Nanobody design against NADH:ubiquinone oxidoreductase intermediate-associated protein 30 domain-containing protein

Target sequence: MAILTFSSASFGGGLSPLIDDFSDATNNNLGIPRQFLNDTLAGGSTTTAQEVVQGIITAKGEIIPPRGQPGWASMILPLDSQSLPKDASAFEGVRLLIKINSGSMSISANSTEITNFDYHAAPIAVAADGKFHEVKIPFAAMKRAWSEQSPLNTKTINSLSIVAFGLQKSAFDFALDEVSFY

Starting nanobody, numbered sequentially along the chain: QVQLVESGGGLVQAGGSLRLSCAASGFTDNNYVMAWFRRAPGKEREFVAAILWWINRTYYTDSVKGRFTISRDHAKNTVSLQMNSLRPEDTAVYYCARLEVNTGGSVTNKYDYWGQGTRVTVSA

All structures and outcomes described here were predicted by a model, and none was checked by experiment.

Trial 1 combined N56S in CDR2 with N109W in CDR3, and the design was predicted to bind far worse. Binder N56 had only grazed target T115, whereas N109 had rested against target L37 and T40 and hydrogen-bonded to the N38 backbone. The variant could not be placed reliably. Tryptophan may have been too bulky, but neither substitution was tested alone.

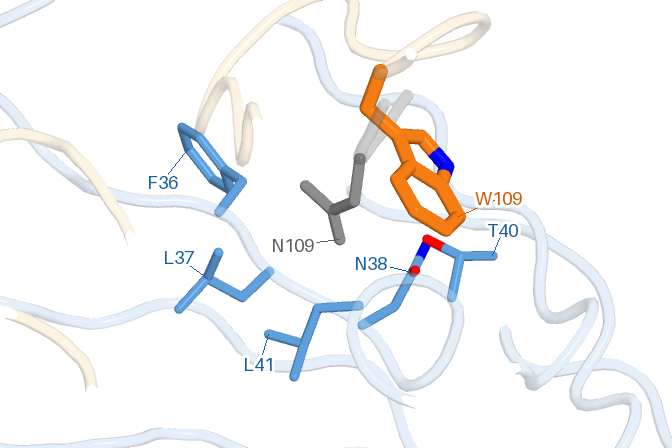
N109W overlaid on the earlier pose near target L37, N38 and T40, with the old side chain gray, the new one orange and target residues blue. Only one of the repeated predictions is pictured each time, with dashes for its possible hydrogen bonds; the text follows the consensus of the predictions, so the two can differ.

Trial 2, I55V with N109D, came out behind the starting design in the prediction. In CDR2, V55 reached target I76, P78 and S159. Binder D109 hydrogen-bonded to target N38 and T40 but lost L37. A charge beside that leucine may have outweighed the added contacts.

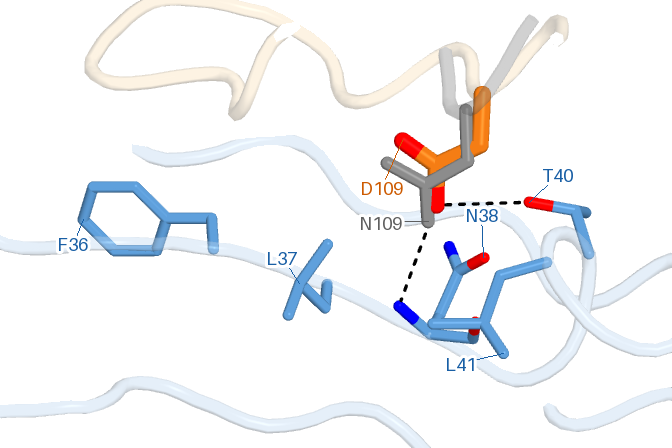
N109D beside target L37, N38 and T40.

Trial 3 made V101I in CDR3, and predicted affinity stayed about the same. Isoleucine lay against target Q35 and L37 as valine had, so its extra carbon found no new partner.

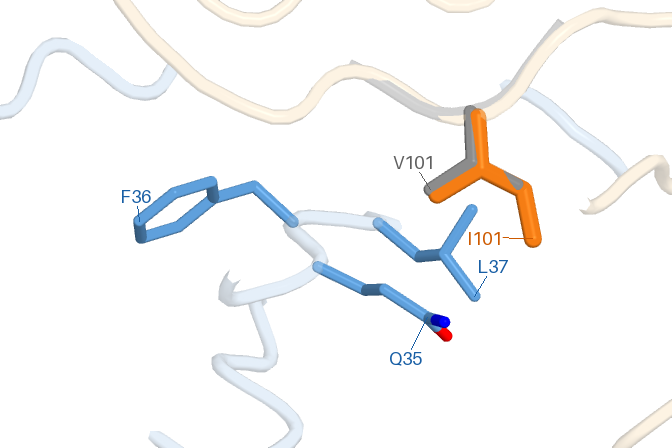
V101I with target Q35, F36 and L37.

In trial 4, R57M with N109A decreased predicted affinity. In CDR2, M57 kept arginine's contact with target Y119 and added I76. Binder A109 touched target T40 and L41 but gave up L37 and the bond to N38. Either those losses or the removal of arginine's polar head could have been responsible.

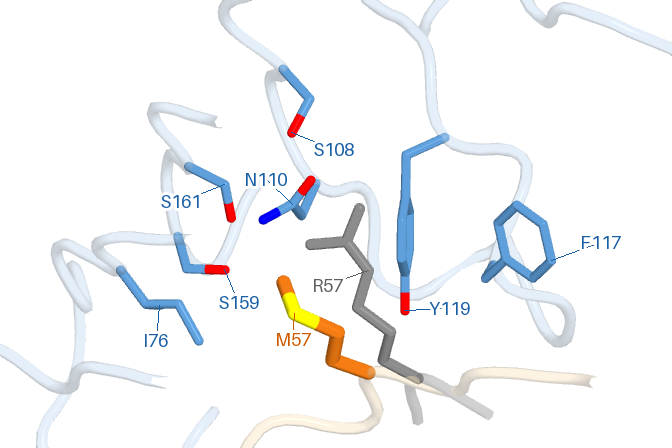
R57M among target I76, S108, N110 and Y119.

Trial 5 tested N109L alone and came out about level in the prediction, leaving the starting design as the incumbent. Leucine kept the contact with target L37 and lay against N38 instead of hydrogen-bonding to it. Backbone bonds from binder N102 and V107 to target F36 and T48 disappeared, perhaps offsetting any hydrophobic gain.

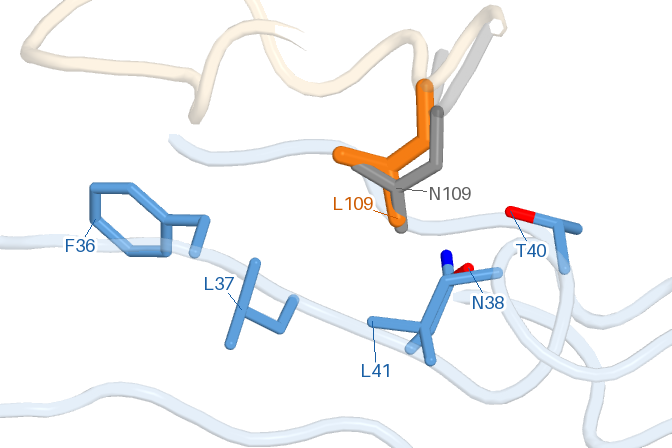
N109L beside target L37, N38 and T40.

Trial 6 paired L52V and W54L in CDR2, and the modelled interface improved. V52 still touched target L37. Where W54 had leaned on target Q35, L54 met target P78 and S81, and its backbone bonded to S83. Neighbouring binder I55 gained target I76, N158 and S159. The smaller side chains plausibly let the loop settle onto this patch, and both were carried forward.

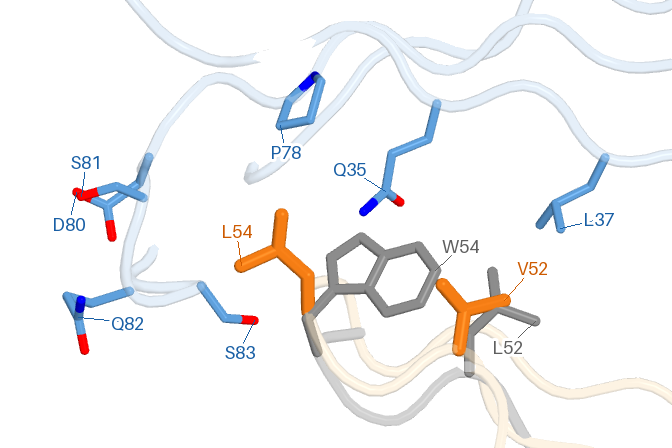
W54L and L52V with target Q35, L37, P78, S81 and S83.

With V52N in trial 7, predicted affinity increased. The binder exchanged a hydrophobic contact with target L37 for a hydrogen bond to target Q35. Amide side chains can both donate and accept such bonds, which probably made asparagine a good partner for glutamine. This design became the incumbent.

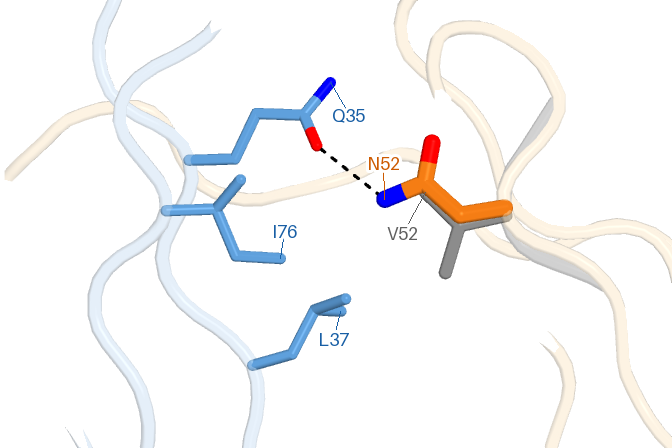
V52N near target Q35, L37 and I76.

Trial 8, N52T with L99V in CDR3, was less likely to bind, by the model. T52 lost the bond to target Q35 and only brushed L37, while the shorter V99 scarcely reached target L41, which leucine had covered. Binder V33 and A50 picked up contacts with that residue, apparently without making up the difference.

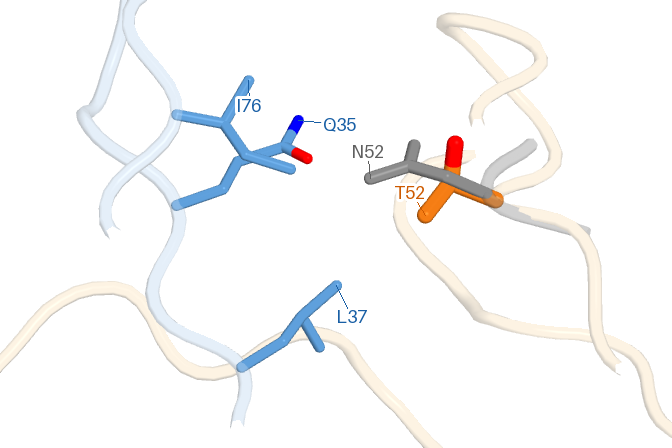
N52T near target Q35, L37 and I76.

Trial 9 brought V101I and N109L together, and the design came out ahead in the prediction. I101 kept target Q35 and L37. L109 lay against target L37 and N38, giving up asparagine's hydrogen bonds to N38 and T40. Binder T103 shifted from target P33 to T26 and gained a backbone bond to Q50. Each substitution had been neutral in the starting design, so the benefit may have depended on their pairing or on the altered CDR2. Both entered the incumbent.

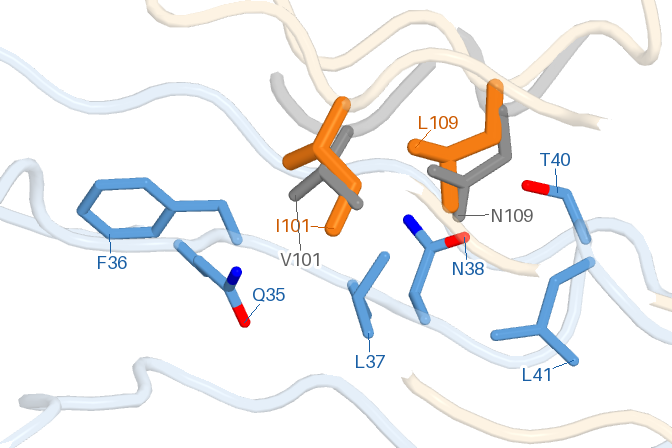
N109L and V101I with target Q35, L37 and N38.

In trial 10, N52S with the reversion L109N made the modelled interface deteriorate sharply. N109 recovered its hydrogen bonds, but S52 lost the bond to target Q35, and CDR3 lost contact with target T26 and a bond to Q50. As with threonine, serine may have been too short to replace asparagine, although the reversion could have shared the cost.

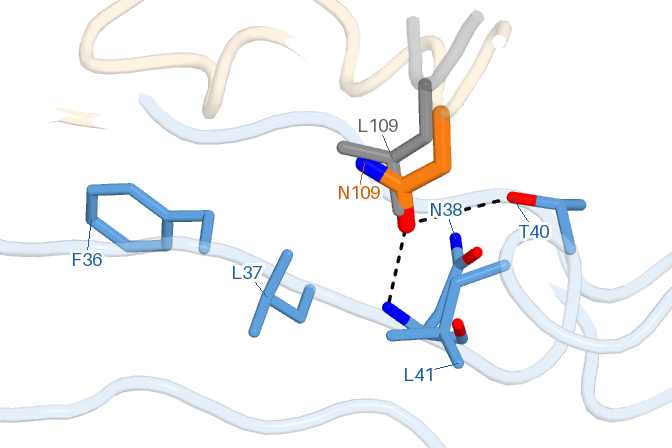
L109N beside target L37, N38, T40 and L41.

Trial 11 introduced R57D and Y111L, and the design was far less likely to bind, by the model. D57 still touched target Y119 but lacked arginine's hydrogen bonds to target S108 and N110. In CDR3, Y111 had both rested on target L41 and bonded to its backbone, whereas L111 made no lasting contact. Shortening these side chains probably removed anchors from both loops.

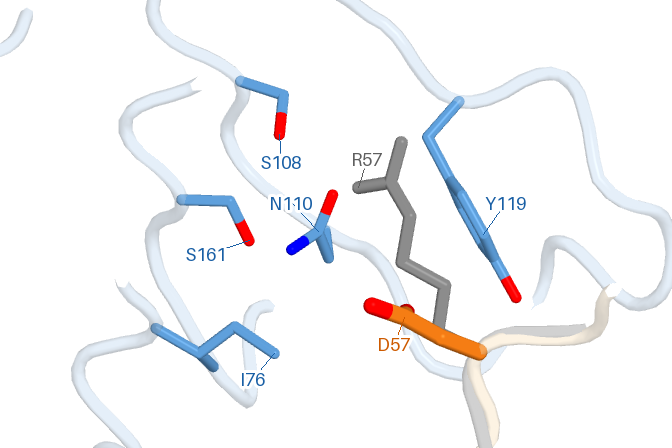
R57D among target S108, N110 and Y119.

Trial 12, L109I with Y111F, was predicted to bind worse than the incumbent. I109 kept target L37 and traded N38 for T40 and L41. F111 remained against target L41 but had no hydroxyl to bond with its backbone. That missing bond was a plausible cause, though isoleucine's different branching may also have mattered.

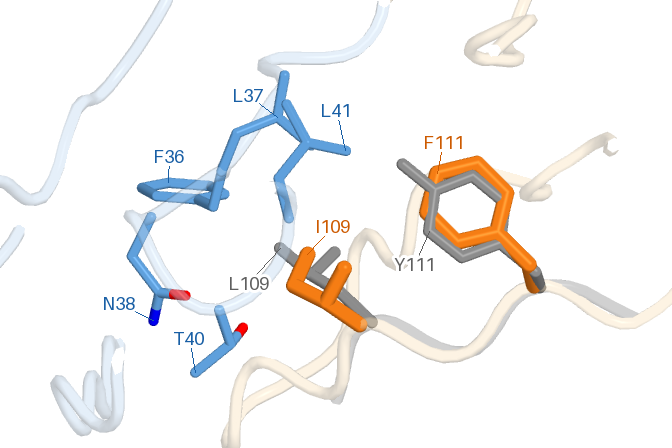
L109I and Y111F with target L37, N38, T40 and L41.

Trial 13 placed N31D in CDR1, leaving predicted affinity essentially unchanged. Aspartate hydrogen-bonded to target Q35 as asparagine had, suggesting that either could serve as an acceptor there. The incumbent kept N31.

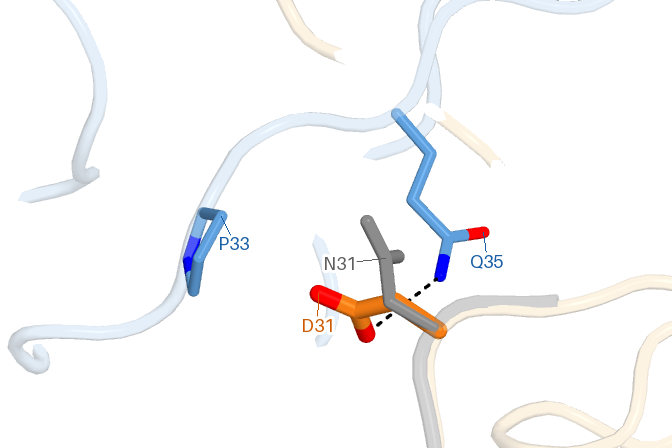
N31D near target P33 and Q35.

In trial 14, I55N with V107Y came out behind in the prediction. N55 gained a hydrogen bond to target S159 but lost isoleucine's hydrophobic contact with target I76. In CDR3, Y107 still lay against target F36 and T48, but a bond to the L37 backbone replaced the main-chain pairing with T48. The new polar contacts seemingly did not repay these losses.

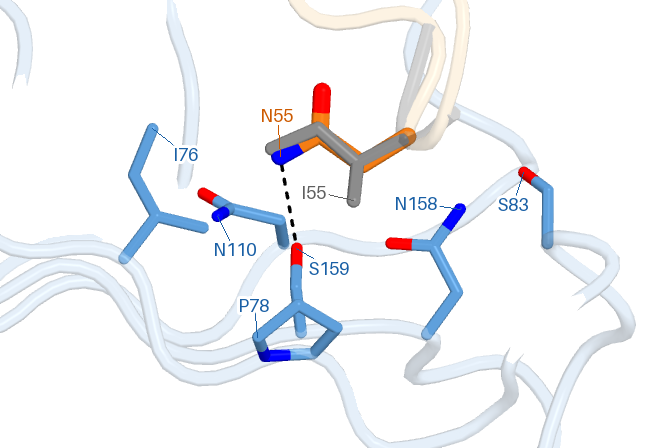
I55N among target I76, N158 and S159.

Trial 15 combined L99W and Y111F, and predicted affinity decreased steeply. L99 had only skimmed target L41 in the incumbent. W99 reached target L37, while binder V33 lost its contact there. F111 again lacked the bond to target L41, and binder T103 lost target T26 and Q50. Crowding by tryptophan may have compounded the loss of the hydroxyl.

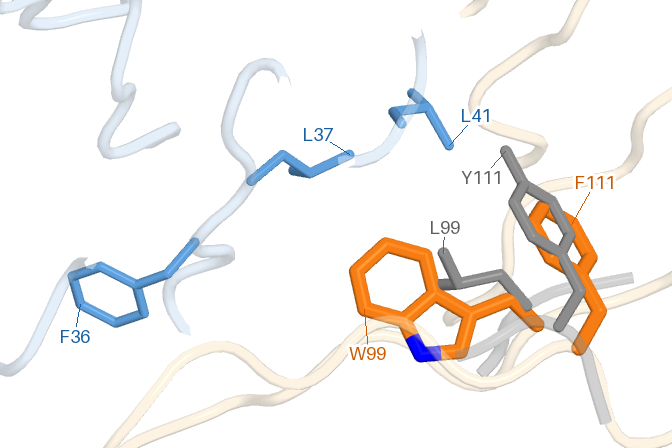
L99W and Y111F with target F36, L37 and L41.

The best design overall came from trial 9. It differed from the start by L52N, W54L, V101I and N109L, and was predicted to bind far better.

Final sequence: QVQLVESGGGLVQAGGSLRLSCAASGFTDNNYVMAWFRRAPGKEREFVAAINWLINRTYYTDSVKGRFTISRDHAKNTVSLQMNSLRPEDTAVYYCARLEINTGGSVTLKYDYWGQGTRVTVSA

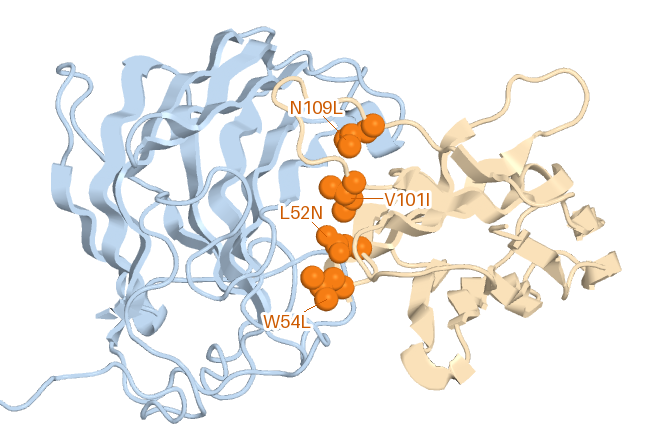
The final complex, with the target pale blue, the binder pale orange and the side chains changed from the start as orange spheres.

The predictions favored a binder that held this target mainly through CDR2 and CDR3. In CDR2, the clearest preference was for asparagine at 52, bonding to target Q35, the only gain traced to a single substitution. The favored loop also had leucine at 54 against target P78 and S81, isoleucine at 55 against target I76, and arginine at 57 reaching target S108 and N110. In CDR3, the predictions favored I101 and L109 together around target L37, V107 with its backbone paired to target T48, and tyrosine at 111 bonding to the backbone of target L41. Binder position 31 accepted asparagine or aspartate.

The model disfavored designs with tryptophan at binder position 99 or 109, valine at 99, aspartate, alanine or isoleucine at 109, serine or threonine at 52, or replacements for I55, R57, V107 or Y111. All of these were tested in pairs, so each is a caution whose individual cost remains unknown.